# A minibinder against the strand edge of HutD

An exposed β-strand edge poses a double chemical problem. Its backbone offers hydrogen bonds only to a partner in register, while the neighbouring side chains mix nonpolar surface with charges that are costly to take out of water. The target here, the HutD protein from Alphaproteobacteria, presented such a site to a 63-residue minibinder. All structures and changes in binding described below were predicted, and none was measured.

Target sequence: MTSALYLPAAERVSRPWKNGGGLTADLAIEPAGAGLDDFDWRISIARVEAAGPFSAFPGVERVMAILSGEGLSLTVGAAPPVALTPASEPHRFPADRPTDCALLGGPVTDLNVMVRRGRAEAALTRIALEPGVAETFESGPAVLLWVEGEGALEVADLSLRPAPLDAVRCDGPARWRLRADGPVLAWLAAVS

Starting binder: MSQPLQTITVTMRRRYKGRLIEVQVIAELPADASDAEVERVRRRAQQKAASLLRAKVEGVDAD

The predicted pose of the binder on its target:
Amino acid sequence: MTSALYLPAAERVSRPWKNGGGLTADLAIEPAGAGLDDFDWRISIARVEAAGPFSAFPGVERVMAILSGEGLSLTVGAAPPVALTPASEPHRFPADRPTDCALLGGPVTDLNVMVRRGRAEAALTRIALEPGVAETFESGPAVLLWVEGEGALEVADLSLRPAPLDAVRCDGPARWRLRADGPVLAWLAAVS
Amino acid sequence: MSQPLQTITVTMRRRYKGRLIEVQVIAELPADASDAEVERVRRRAQQKAASLLRAKVEGVDAD
Repeated sequence: MTSALYLPAAERVSRPWKNGGGLTADLAIEPAGAGLDDFDWRISIARVEAAGPFSAFPGVERVMAILSGEGLSLTVGAAPPVALTPASEPHRFPADRPTDCALLGGPVTDLNVMVRRGRAEAALTRIALEPGVAETFESGPAVLLWVEGEGALEVADLSLRPAPLDAVRCDGPARWRLRADGPVLAWLAAVS
Repeated sequence: MSQPLQTITVTMRRRYKGRLIEVQVIAELPADASDAEVERVRRRAQQKAASLLRAKVEGVDAD
């Protein structure tokens, strides 16, 4: 039986970037105790407060979803800029190319899943529920991020009414049930 | 007695590298939901199932 680990937003530690352009907080990193140059995979929330470069991560693929704000324009290597907003599908890009960011308006909060090629795979799934809807589904190892909305989350032995940006981590197969009392937005970050 | 509910079950399957990979999304909503609400819920459940299936298939290729 897979246990679930509650990751309350209120306990999360954000760290500023060296260039001062934002903050990042880790939700999960493997192996435990890994640094930025030797993780197999990493899940984080970032707040982008100014235009500027993102750090490069050798051998890493990055999947990004916008949680809030008007969006950002991402330029990866020599590719054309891509605009990302909260409505966009998750965007996968090589994180070992030079990457520049411009804000389309004010600050942006985004969800990131990073995987080192050959060590892990990642996917992001949007969960948007209208009031009065509940959904049940199964996953492998994953972190569920509750972005916003009034409702309930059940997984393993946890039964929660999550606050905004609360998360739950499962390191094995899990059965998730979300119930929306008002509109609910969550993301499932699957790693394998 | 709580409000009557109806259930929408979406199952998607794909054979990949000799395995039958299956995902399921079960949605519950009020029994008196309009046809438009039911269709929106079905469509979103299908989208989630497709995403979950893709993730599970990609996990098989993790070498």

In the starting model, the binder's second strand paired with the target, Ile26 and Glu28 making backbone hydrogen bonds to target Thr136 and Ala134. The binder's helix lay across the adjoining surface, with Arg40 and Arg44 at target Glu130, Lys48 at target Glu135 and Leu52 against target Phe137. Each design was made from the running best, initially this binder, and compared with it.

## The paired strand and the helix C-terminus

I26S+E28D was predicted to weaken binding greatly. Besides the two backbone hydrogen bonds, the original residues had supplied a salt bridge from Glu28 to target Arg177. The variant could not be placed reliably, so its contacts were unknown. Serine favours strands less than isoleucine and aspartate has less reach than glutamate, but this design could not separate the two effects.

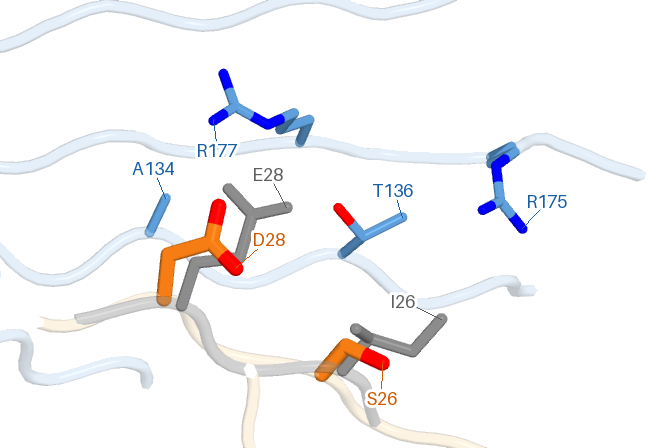
I26S+E28D laid onto the earlier design's pose near target Ala134, Thr136, Arg175 and Arg177, with old side chains in gray, new ones in orange and target residues in blue. In every panel, a dashed line is a polar contact in that particular model; only those that persist from model to model count as bonds in the text.

With G59A, the modelled interface improved markedly, and the design became the running best. Near the end of the binder's helix, alanine only grazed target Ser192, as glycine had, although neighbouring Glu58 now rested against target Glu121. These contacts hardly explained so large a gain. Alanine's greater helix propensity may have steadied this segment.

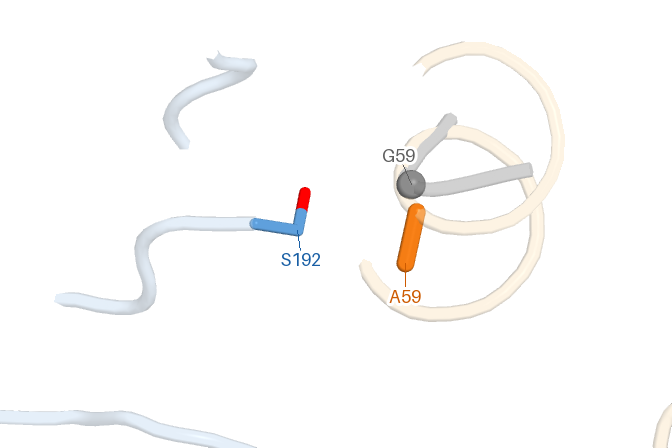
G59A beside target Ser192.

I21L was superior by the score and was carried forward. Neither isoleucine nor leucine at this position in the binder's second strand made a persistent contact with the target, so the interface offered no explanation. An effect on the binder's own fold was possible.

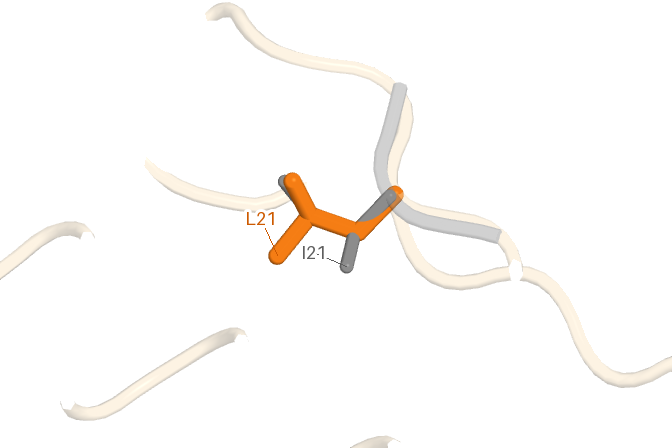
I21L, with no target residue close enough to be drawn.

E28M was predicted to destabilize the complex severely. Glutamate had combined a backbone hydrogen bond to target Ala134 with a salt bridge to target Arg177, whereas the methionine variant had no dependable binding geometry. Because methionine has the same backbone groups but no charge, this single change suggested that the ion pair helped hold the strand in place.

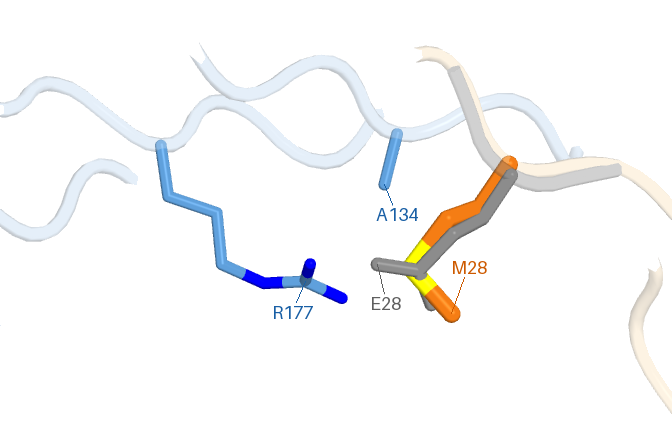
E28M laid onto the earlier design's pose, with target Ala134 and Arg177.

The design carrying L52Y+E58S was far inferior by the score. In the binder's helix, Leu52 had lain against target Phe137, and Glu58 against the like-charged target Glu121. No trustworthy arrangement was obtained for the variant. Tyrosine may have been too bulky for the leucine's place, or serine may have loosened the helix, but neither change was tested alone.

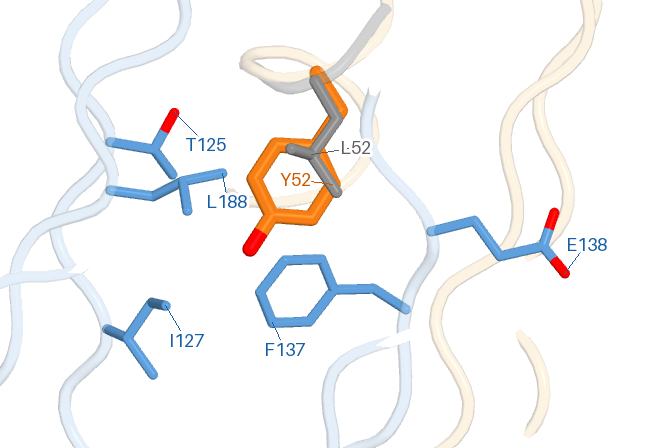
L52Y among target Thr125, Ile127, Phe137, Glu138 and Leu188.

The modelled interface deteriorated sharply with A59T. Threonine pressed against target Ser192, which alanine had only brushed, so closer contact brought no benefit. Both β-branched threonine and flexible glycine are poorer helix formers than alanine, which suggested that helix stability governed this binder position.

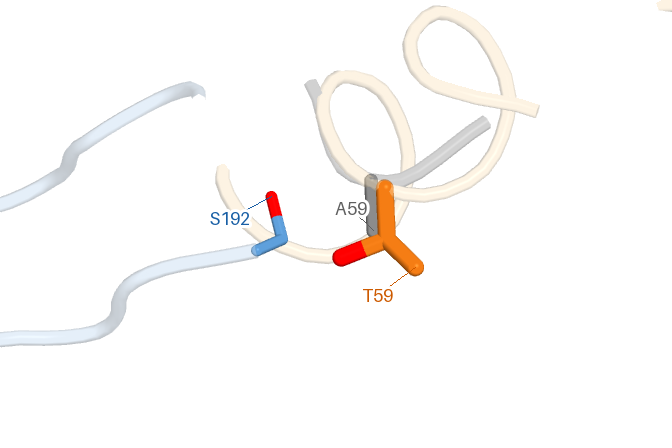
A59T next to target Ser192.

I26K+E28V was predicted to weaken binding substantially. The original residues had paired with target Thr136 and Ala134, but the variant's position on HutD was too uncertain for contacts to be assigned. Valine could not replace the salt bridge to target Arg177, consistent with the methionine result. Lysine may also have been unwelcome near the target's arginines.

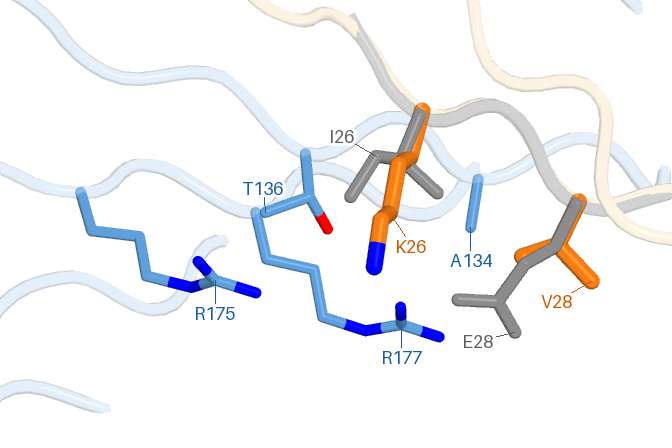
I26K+E28V superimposed on the earlier design's pose, near target Ala134, Thr136, Arg175 and Arg177.

## The helix face

E37R+E58R was predicted to stabilize the complex and became the running best, retaining I21L and G59A. Early in the helix, Glu37 had lacked a steady partner, whereas Arg37 formed a salt bridge with target Glu130 and a hydrogen bond to the backbone of target Pro131. At the other end, Arg58 turned a like-charge encounter with target Glu121 into a salt bridge, although it also lay against the positive target Arg92. Binder Leu52 replaced Lys48 in contacting target Thr125. Better charge matching plausibly explained the gain, but neither arginine could be credited separately.

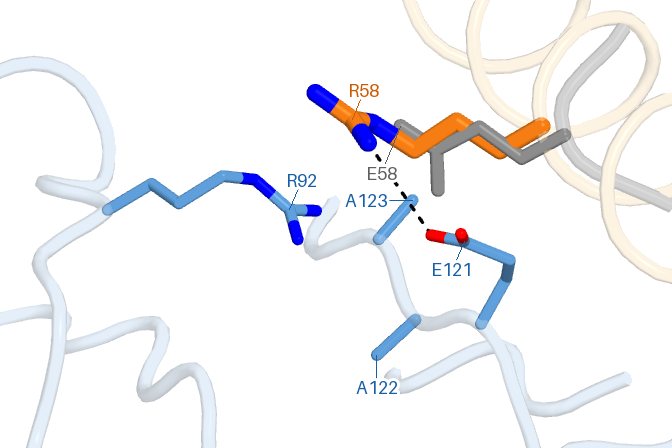
E58R with target Arg92, Glu121, Ala122 and Ala123.

K48R left predicted binding essentially unchanged and was not kept. Like lysine, arginine in the middle of the helix touched target Ile127 and formed a salt bridge with Glu135. It also reached target Thr125 and hydrogen-bonded to the backbone of Arg126 and Ala128. Binder Arg44, however, lost its salt bridge to target Glu130, which may have offset these additions.

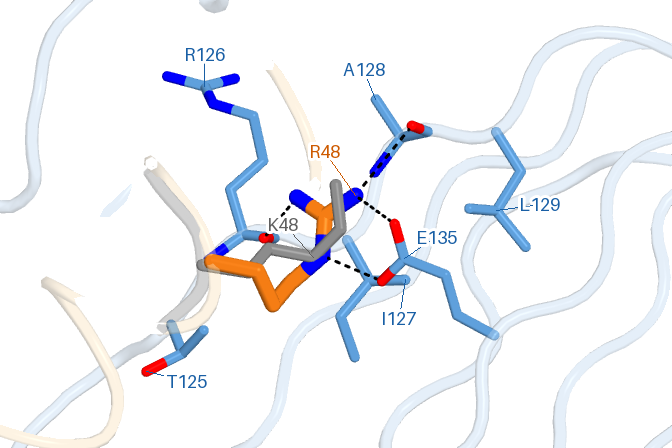
K48R alongside target Thr125 to Leu129 and Glu135.

With V25M+L52D, the modelled interface deteriorated greatly. On the binder's strand, Val25 had contacted target Glu135, while Met25 reached Phe137. On the helix, Asp52 hydrogen-bonded to target Thr125 but gave up leucine's packing against Thr125 and Phe137, and several other helix contacts shifted. Placing a carboxylate beside nonpolar surface was a likely cost, although methionine may have contributed.

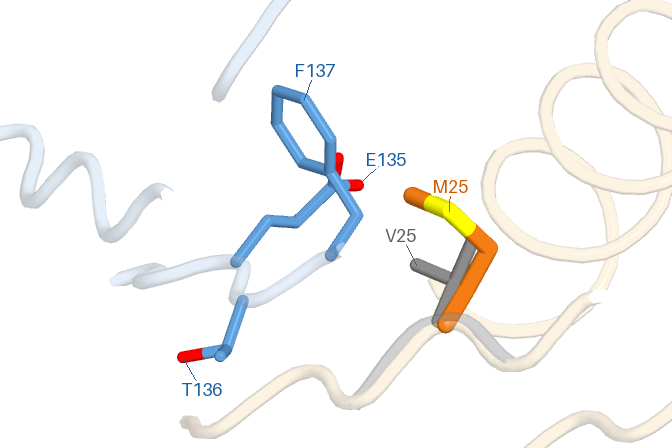
V25M near target Glu135, Thr136 and Phe137.

## Where strand and helix meet the target edge

E28D+A45V was about level with the running best by the score and was not adopted. Asp28 preserved both the backbone hydrogen bond to target Ala134 and the salt bridge to Arg177. In the helix, Val45 remained as marginal a neighbour of target Glu135 as alanine had been, while binder Val25 and Val41 lost their contacts with target Glu135 and Val133. A shorter acid thus seemed acceptable at position 28, at least alongside Val45. This cast suspicion on serine in the earlier I26S+E28D design, without isolating it.

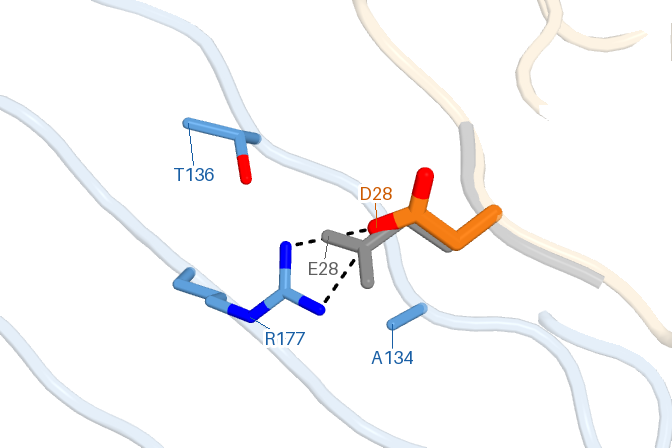
E28D with target Ala134, Thr136 and Arg177.

R37W+A45H was predicted to weaken binding. Trp37 hydrogen-bonded to target Glu130 and lay on Val133, but lacked arginine's salt bridge and its bond to the backbone of target Pro131. Binder Val41 lost contact with target Val133, and His45 now leaned on target Glu135. The new packing apparently did not repay what was lost, though either change could have been responsible.

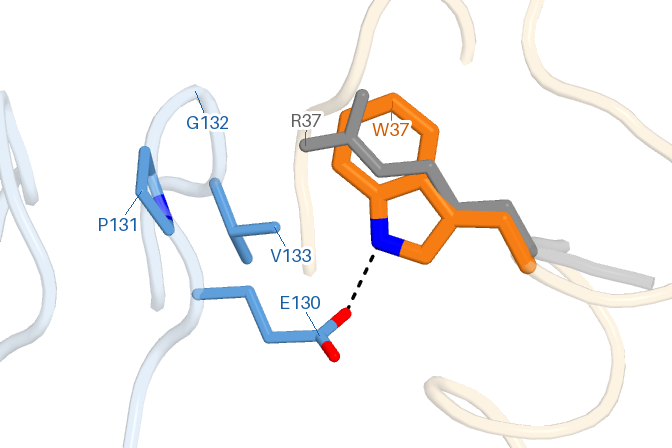
R37W beside target Glu130, Pro131, Gly132 and Val133.

The predicted stability of the complex was about the same with K48L, so lysine was retained. Leucine exchanged contacts with target Ile127 and Glu135, including the salt bridge, for packing against target Phe137, and binder Leu52 lost touch with target Thr125. Together with K48R, this suggested that position 48 could use either ionic or nonpolar contacts.

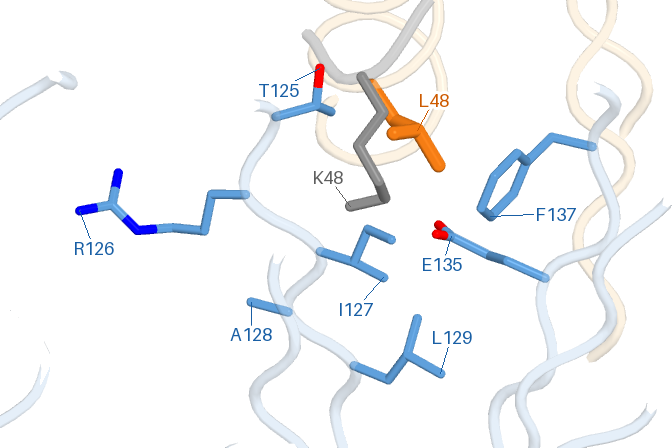
K48L with target Thr125 to Leu129, Glu135 and Phe137.

A27R was predicted to destabilize the complex strongly. Alanine, between the binder's two strand-pairing residues, had made only glancing contact with target Ala134 and Glu135. Arginine lay against target Val133 and Glu135 and formed a salt bridge with the latter, while binder Lys48 shifted its packing from Glu135 to target Thr125 and Phe137. The long side chain may have crowded the junction of strand and helix, competing for an acid that already had a partner.

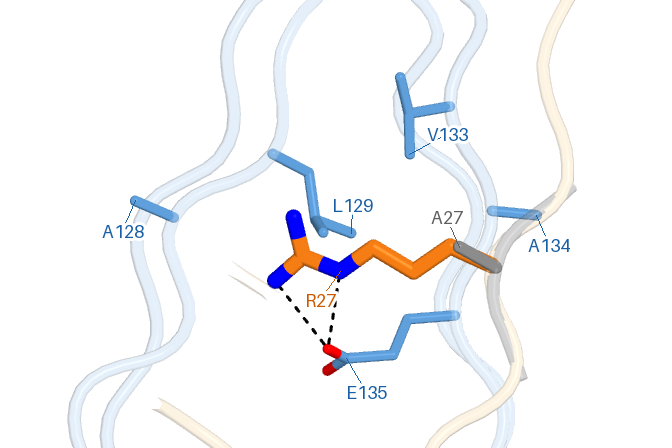
A27R among target Ala128, Leu129, Val133, Ala134 and Glu135.

By the score, I26V+E28R was far inferior. The running best had paired with target Thr136 and Ala134 through these positions, but the variant yielded no reliable complex. Valine was a conservative replacement, whereas arginine reversed the charge facing target Arg177. Repulsion was therefore the likelier cause, although the changes were not separated.

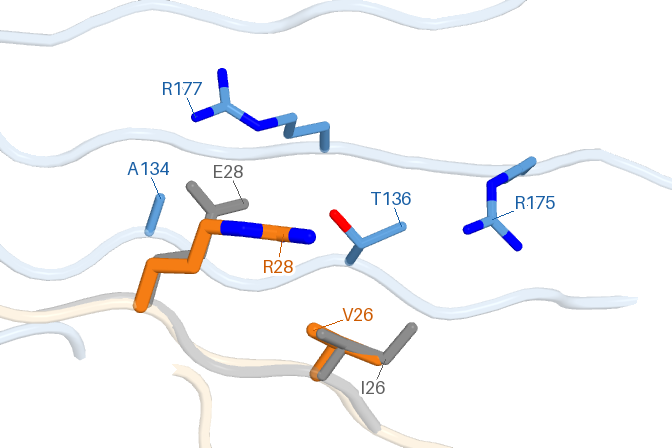
I26V+E28R laid onto the earlier design's pose, with target Ala134, Thr136, Arg175 and Arg177.

## The interface as a whole

The best design overall carried I21L+E37R+E58R+G59A. It was far superior to the starting binder by the score, and its interface was predicted with confidence.

Final binder: MSQPLQTITVTMRRRYKGRLLEVQVIAELPADASDARVERVRRRAQQKAASLLRAKVRAVDAD

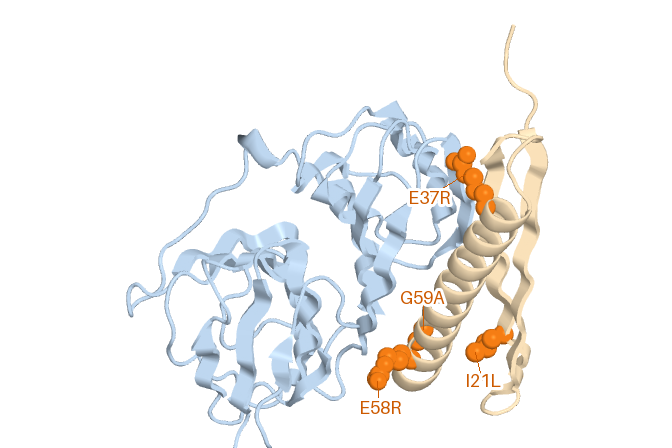
The whole final complex, with the target in pale blue, the binder in pale orange and side chains that differ from the start as orange spheres.

The predictions favoured a binder strand paired with target Thr136 and Ala134 through positions 26 and 28, with a small residue at 27 and an acid at 28 facing target Arg177. Isoleucine remained the safest choice at 26, although it was never changed alone. Along the helix, they favoured arginines at 37, 40 and 44 around target Glu130, arginine at 58 opposite target Glu121, and leucine at 52 against target Thr125 and Phe137. The evidence for 37, 52 and 58 came from paired changes, and that for 40 and 44 from contacts only. Binder position 48 accepted lysine, arginine or leucine, while Ala59 and Leu21 were preferred despite little or no target contact.

The predictions disfavoured removing or reversing the binder's negative charge at 28, placing arginine at 27, and using a poor helix former at 59. Less certainly, they also argued against serine at 26, aspartate or tyrosine at 52, and tryptophan at 37 combined with histidine at 45.